Mutations in a helical minibinder against a cyanobacterial PIN domain

The binder covered a mostly helical surface of its target, a PIN domain-containing protein from Cyanophyceae. This surface combined aliphatic and aromatic side chains with several charged residues and adjoining loops.

Target sequence: MNLKKIILDTNILISAILNPDGTARKTLEKAYGQFTIVQSEETYQELKTRIYKPKFDKYISNAEREDFLTAMQNNSLFIQTISKISDCRDMEDNKFLELAKDAQAICLITGDKDLLTLKSLNQYQNLIITAREFMELY

Starting sequence of the 65-residue binder: MEKIKRIIAMLAAELKRLKAEIRRLERQMRNNGNNPAIKRMYFRVLFKYLDVLRKYRKAEKELKQ

The predicted pose of the binder on its target:
């Protein structure tokens, strides 16, 4: 029950499905062994919407999408977010910062430039990390 | 193409075996849902299943050409 909480952004999760040899795949596999992965309703709905975009049709079937979504839903701790954060230039990314704050997550794992740019602020310097940094640090 | 049909058959057999393993792990997760080791194994097997399924679909596409 005391496993530390982490967040993987949507593109990290999708990259884990798509790239068997990628750092995102290794990150997700490690996370389920050592951490509690958290979601909000908002971040889960973003994953669901994005994985169904037509550009992924040639890589993953609807059955694969549903199996993965069900696995994520059943194996994530869902947190109701109440904080409102507008620090990220891309408004759609602020839901990850809100989740990180309300869940007290130790890191948000992302490759998103708009999120990574926030590392210049003290409050985000060690919170927002890449998948490669996660594998090195933990 | 006889070679591609053999590959498809091999991949189909692997998919069946992996799906059975997924069902076994799902049962274990119902009984021990907070055990991180079972969850880790489940995701490793799930990813292997998805990787094999992708190969299977590619082989099917080649047969239809």
């Amino acid at each position: 029950m005391n496993l530390k909480k982490i967040i993987l952004d949507t593109n990290i999760l999708i990259s884990a499905i798509l790239n068997p040899d990628g750092t995102a795949r290794k990150t997700l596999e490690k996370a389920y062994g050592q951490f509690t992965i958290v979601q909000s309703e908002e971040t889960y709905q973003e994953l669901k919407t994005r994985i169904y975009k037509p550009k992924f049709d040639k890589y993953i079937s609807n059955a694969e999408r549903e199996d993965f979504l069900t696995a994520m839903q059943n194996n994530s701790l869902f947190i109701q977010t109440i904080s409102k954060i507008s620090d990220c230039r891309d408004m759609e990314d602020n839901k990850f910062l809100e989740l990180a704050k309300d869940a007290q997550a130790i890191c948000l794992i992302t490759g998103d430039k708009d999120l990574l740019t926030l590392k210049s602020l003290n409050q985000y310097q060690n919170l927002i990390i890449t998948a490669r940094e996660f594998m090195e640090l933990y | 193409m006889e070679k591609i049909k053999r590959i498809i058959a091999m991949l189909a057999a692997e998919l069946k075996r992996l799906k059975a393993e997924i069902r076994r792990l799902e049962r274990q997760m119902r009984n021990n849902g907070n055990n991180p080791a079972i969850k880790r194994m489940y995701f490793r097997v799930l990813f292997k299943y998805l990787d094999v399924l992708r190969k299977y679909r590619k082989a099917e596409k080649e047969l239809k050409q």

All structures and binding changes described here were computational predictions, not experimental observations. Each variant was made by mutating the incumbent, the best binder design up to that point, and its mutations were carried forward only if it became the new incumbent.

The L46N variant was built from the starting design and was predicted to be the weaker binder. Neither design could be placed reliably on the target, so contacts offered no explanation. Asparagine favors helices less than leucine does and may have destabilized the binder's second helix. Leu46 was retained.

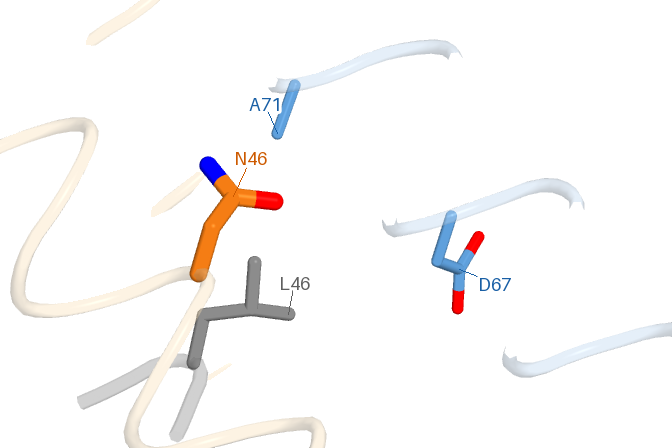
Binder mutation L46N near target Asp67 and Ala71, with the old side chain in gray, the new one in orange and target residues in blue. Only one of the repeated predictions is pictured each time, with dashes for its possible hydrogen bonds; only those that persist from model to model count as bonds in the text.

The R44K/L53Q variant looked like a better binder in the model and became the incumbent. A defined binding arrangement emerged, with Lys44 of the binder's second helix against target Glu29 and Gln53 against target Glu64. A polar glutamine may suit that acidic neighbor better than leucine, although the two mutations were not separated.

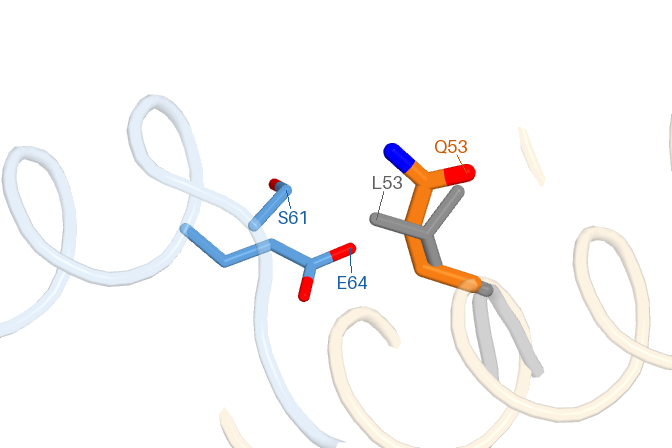
Binder mutation L53Q with target Ser61 and Glu64.

Adding L50F was expected to make binding tighter, and the mutation was kept. Binder Leu50 had touched only target Glu64, whereas phenylalanine also reached Asp67 and Phe68. The larger ring probably covered this stretch of target helix more fully.

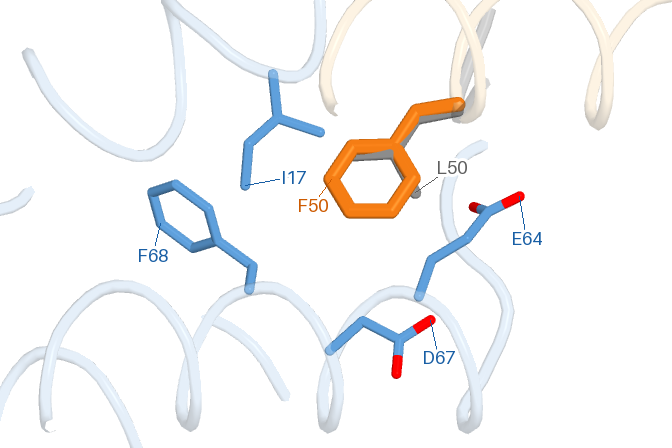
Binder mutation L50F with target Ile17, Glu64, Asp67 and Phe68.

In the F43P variant, predicted recognition of the target was poorer than in the incumbent. Binder Phe43 had rested against target Tyr32, Ala71 and Asn75, while proline met Glu29 and Tyr32. Other contacts shifted: binder Lys39 gained a hydrogen bond to the target's Tyr32 backbone, but binder Phe47 left target Phe68. Proline removed a broad packing surface and may also have distorted the helix.

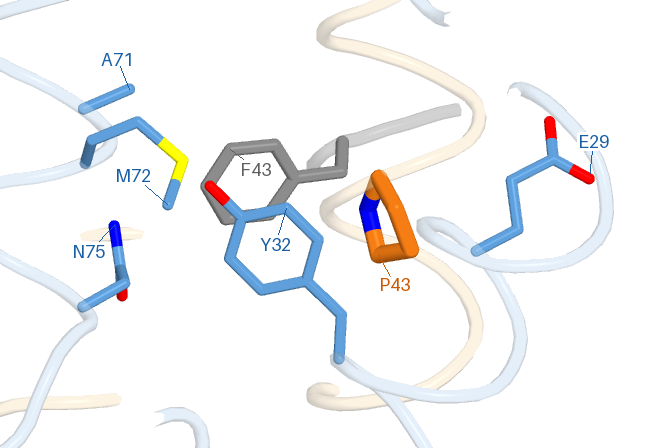
Binder mutation F43P with target Glu29, Tyr32, Ala71, Met72 and Asn75.

The binder was next modified through Y42F, F47Y and F50L, and its predicted affinity fell sharply. No reliable complex remained. In the incumbent, Tyr42 had touched target Ala71, Phe50 had lain along a target helix, and Phe47 had sat among target Ala16, Ile17, Arg25, Leu28, Glu29 and Phe68. With all three altered, the loss could not be assigned to any one.

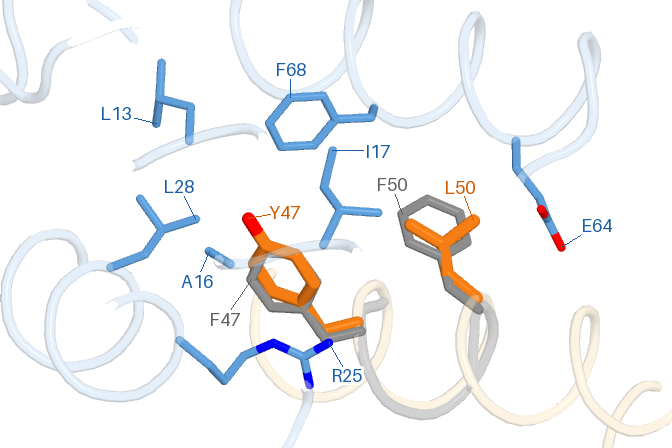
Binder mutations F47Y and F50L with target Leu13, Ala16, Ile17, Arg25, Leu28, Glu64 and Phe68.

The K39L variant was computed to be the stronger binder and replaced the incumbent. Both lysine and leucine lay against target Tyr32 and Asn75, so new partners did not explain the gain. Leucine may have covered the tyrosine ring without the cost of partly shielding a charge from water.

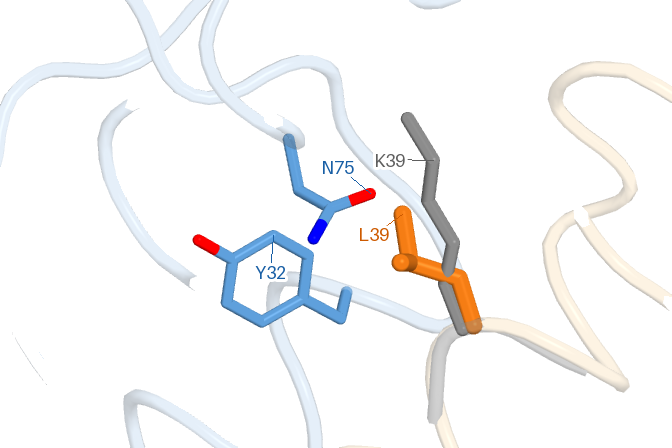
Binder mutation K39L with target Tyr32 and Asn75.

The R24E variant looked neither better nor worse than the incumbent in the model and was not kept. Position 24, on the binder's first helix, made no lasting contact with the target as either residue, which probably explained why reversing its charge mattered so little.

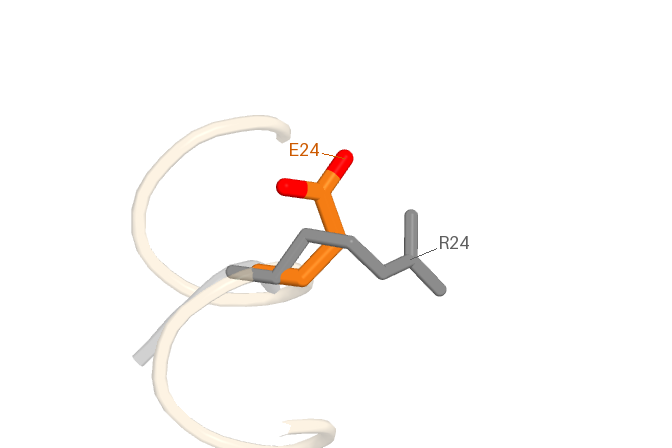
Binder mutation R24E, with no target residue near enough to be drawn.

Adding F47Y alone was expected to make binding much weaker. The model no longer settled on a bound arrangement, although only a hydroxyl had been added. The largely nonpolar site around target Ala16, Ile17, Leu28 and Phe68 probably lacked the room or a hydrogen-bond partner for it. This mutation could have been enough to account for the earlier triple variant's decline.

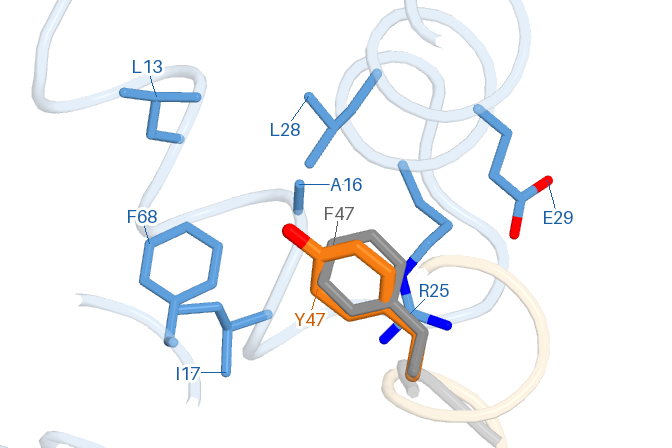
Binder mutation F47Y with target Leu13, Ala16, Ile17, Arg25, Leu28, Glu29 and Phe68.

In the P36E/D51E/R57E variant, modelled recognition was far poorer. Binder position 36 stayed against target Gly33, but Glu51 lost the contact with target Pro20 and the salt bridge to Arg25 that aspartate had made. Binder Arg57 had bonded to the target's Tyr59 backbone and paired with Glu64, whereas glutamate only grazed Ser61. Binder Arg54 took up the pairing with Glu64, evidently without making up the loss. The contacts suggested that length mattered at position 51 and charge at 57, though neither was tested alone.

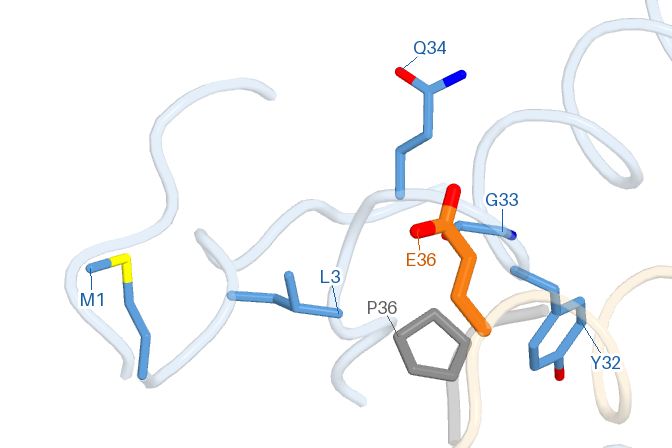
Binder mutation P36E with target Met1, Leu3, Tyr32, Gly33 and Gln34.

When the binder was modified through R40K, its predicted affinity held steady, and the incumbent stayed. Arginine had donated a hydrogen bond to the backbone of target Glu29 and touched Gly33. Lysine lay against both without that bond, which therefore appeared to contribute little.

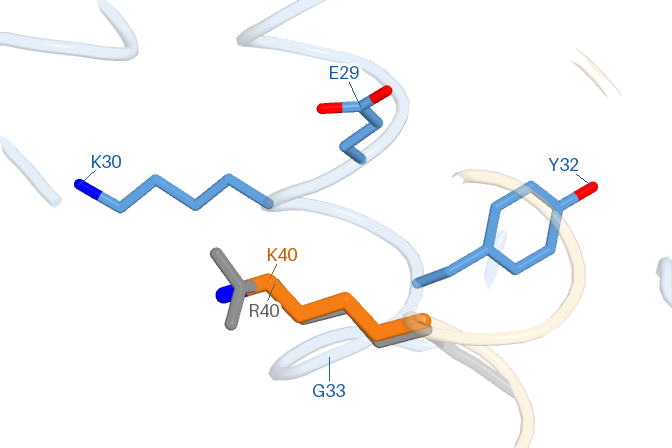
Binder mutation R40K with target Glu29, Lys30, Tyr32 and Gly33.

The P36L/D51H variant was predicted to be by far the weaker binder. Position 36 exchanged target Gly33 for Leu3, and binder His51 held neither target Pro20 nor Arg25. Binder Phe47 also left target Ala16, while binder Arg54 again paired with target Glu64. Losing the Asp51 salt bridge was a plausible common cause here and in the D51E variant, but both had also replaced binder Pro36.

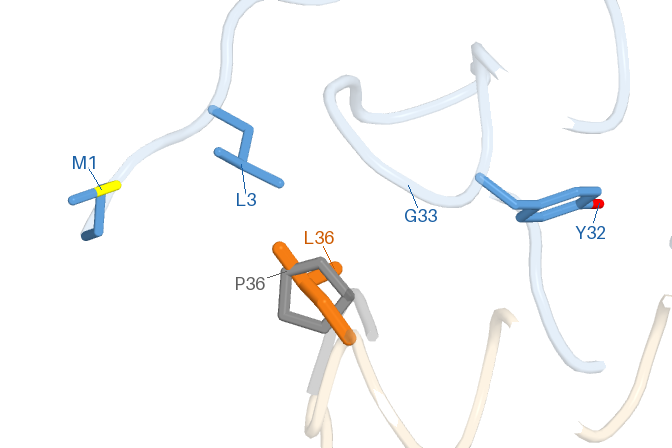
Binder mutation P36L with target Met1, Leu3, Tyr32 and Gly33.

The N32Q/F47L variant looked like a better binder in the model, and both mutations were carried forward. Binder position 32 had no persistent target contact before or after. Leu47 kept target Ile17, Arg25 and Phe68 but gave up Ala16, Leu28 and Glu29, so broader contact did not explain the gain. A compact nonpolar residue may have fitted more easily in the site that had rejected tyrosine, although N32Q could have contributed.

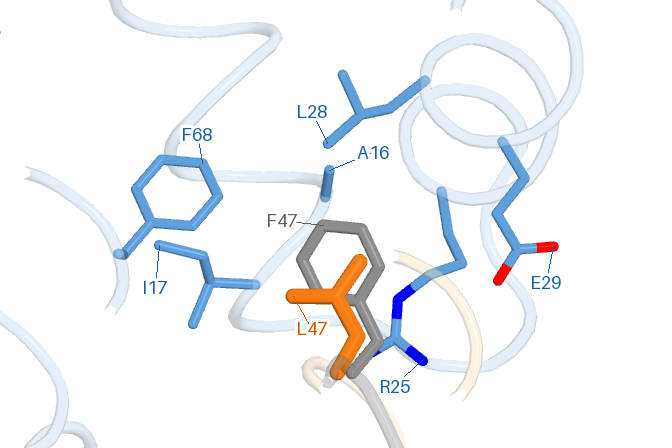
Binder mutation F47L with target Ala16, Ile17, Arg25, Leu28, Glu29 and Phe68.

Adding Y42F and F50Y was expected to weaken binding greatly. Binder position 42 remained against target Ala71. Tyr50 formed hydrogen bonds to the backbone of target Glu64 and Phe68 but left Asp67, and binder Arg54 lost its bond to the target's Tyr59 backbone. Accommodating the hydroxyl may have displaced the binder at a cost greater than the new bonds repaid.

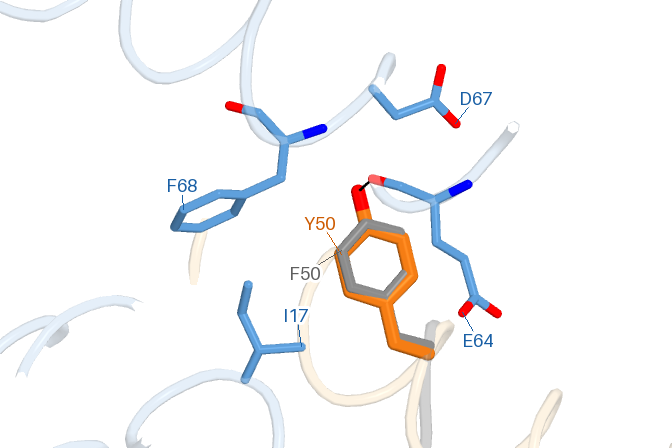
Binder mutation F50Y with target Ile17, Glu64, Asp67 and Phe68.

In the Y42W/F50L variant, computed recognition was much poorer than in the incumbent, and no dependable complex was obtained. Leucine at binder position 50 had earlier reached less of the target than phenylalanine, but had still allowed a defined interface. The bulk of tryptophan beside target Ala71 may therefore have added to the damage.

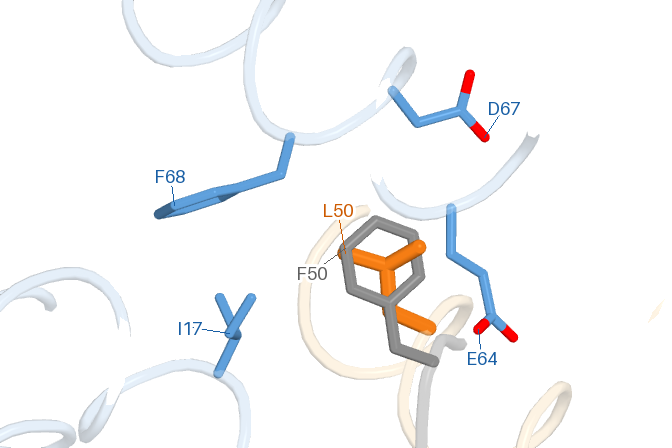
Binder mutation F50L with target Ile17, Glu64, Asp67 and Phe68.

The binder was then modified through R24E and Y42F, and its predicted affinity held steady, so neither was kept. Position 24 again had no stable partner, and Phe42 met target Ala71 as tyrosine had. The hydroxyl at 42 thus seemed dispensable, pointing to F50Y as the likely source of the Y42F/F50Y loss.

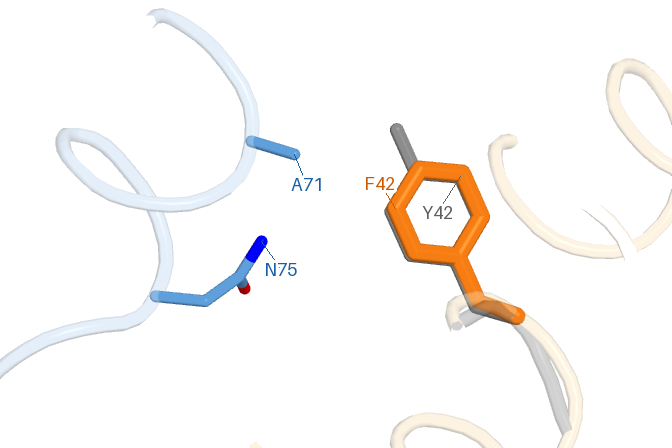
Binder mutation Y42F with target Ala71 and Asn75.

The M29L/R40E/Y42F variant was modelled as the stronger binder and became the incumbent. Binder Leu29 brushed target Asn75, where methionine had made no regular contact. Binder Glu40 lay against target Glu29 and Gly33, as arginine had, and Phe42 stayed on target Ala71. These nearly unchanged contacts did not explain the gain, but position 40 evidently needed no positive charge despite its acidic neighbor.

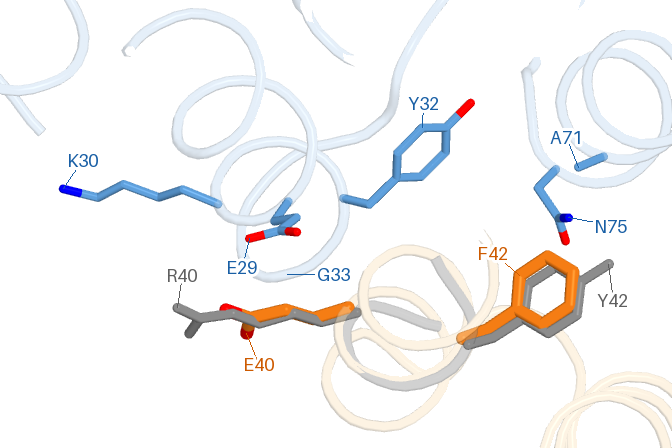
Binder mutations R40E and Y42F with target Glu29, Lys30, Tyr32, Gly33, Ala71 and Asn75.

The P36L/L47Y/R54E variant looked like a far worse binder in the model and had no well-defined position on the target. In the incumbent, Pro36 had touched target Leu3 and Gly33, Leu47 had occupied the nonpolar site, and Arg54 had bonded to the backbone of target Ile17 and Tyr59. Glutamate's side chain could not donate those hydrogen bonds, and tyrosine at 47 had already been damaging alone, so both were plausible causes.

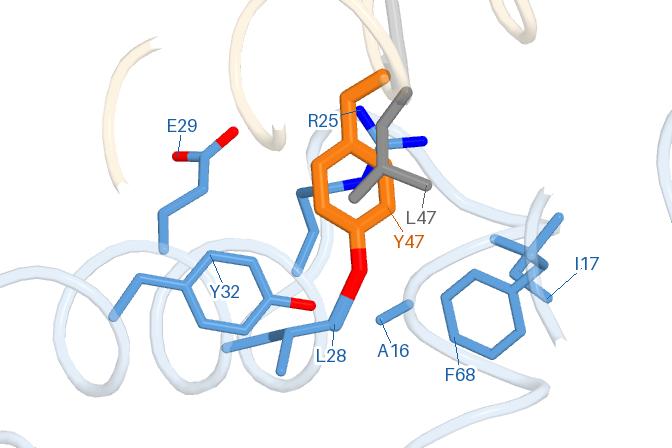
Binder mutation L47Y with target Ala16, Ile17, Arg25, Leu28, Glu29, Tyr32 and Phe68.

Adding E40I and Q53M was expected to make binding weaker. Binder Ile40 kept target Gly33 but left Glu29, while Met53 still met target Glu64. Elsewhere, binder Pro36, Leu47 and Arg54 lost their respective contacts with target Leu3, Phe68 and the Tyr59 backbone. Nonpolar residues beside the target's glutamates may have shifted the helix, though the effects of the two mutations could not be separated.

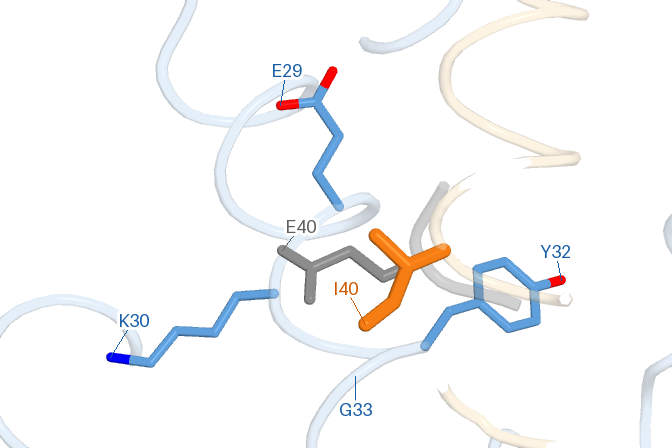
Binder mutation E40I with target Glu29, Lys30, Tyr32 and Gly33.

The best design overall carried M29L, N32Q, K39L, R40E, Y42F, R44K, F47L, L50F and L53Q. It was predicted to bind far better than the starting design, with a confidently modelled interface.

Final sequence: MEKIKRIIAMLAAELKRLKAEIRRLERQLRNQGNNPAILEMFFKVLLKYFDVQRKYRKAEKELKQ

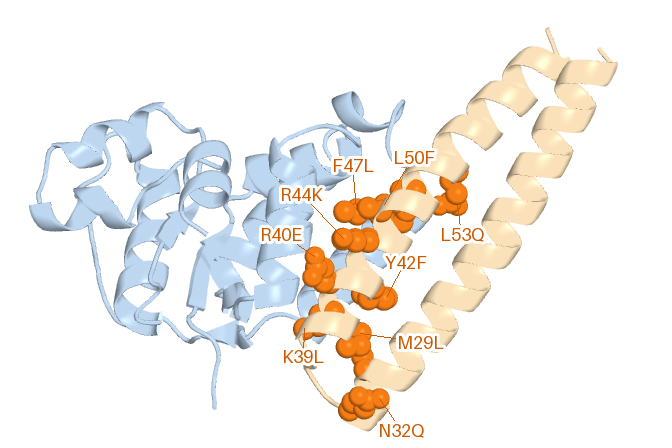
The final complex, with the target in pale blue, the binder in pale orange and side chains that differ from the start as orange spheres.

The predictions favored a binder that presented one helix with a nonpolar central face. That face had leucine at 39 against target Tyr32 and Asn75, and phenylalanine at 43 among target Leu28, Tyr32, Ala71, Met72 and Asn75. It continued with leucine at 47 against target Ile17, Arg25 and Phe68, where phenylalanine also fitted, and phenylalanine at 50 over target Glu64, Asp67 and Phe68. Either phenylalanine or tyrosine served at 42.

Around this face, the favored design kept binder Asp51 paired with target Arg25, binder Arg57 paired with target Glu64, and binder Arg54 bonded to the target's backbone. It also retained Pro36 and placed polar residues at 40, 44 and 53, although support for these surrounding choices came mostly from combined mutations. The predictions most clearly disfavored proline at 43, asparagine at 46 and tyrosine at 47. Less directly, they also argued against tyrosine at 50 and against disturbing the charged contacts at 51, 54 and 57.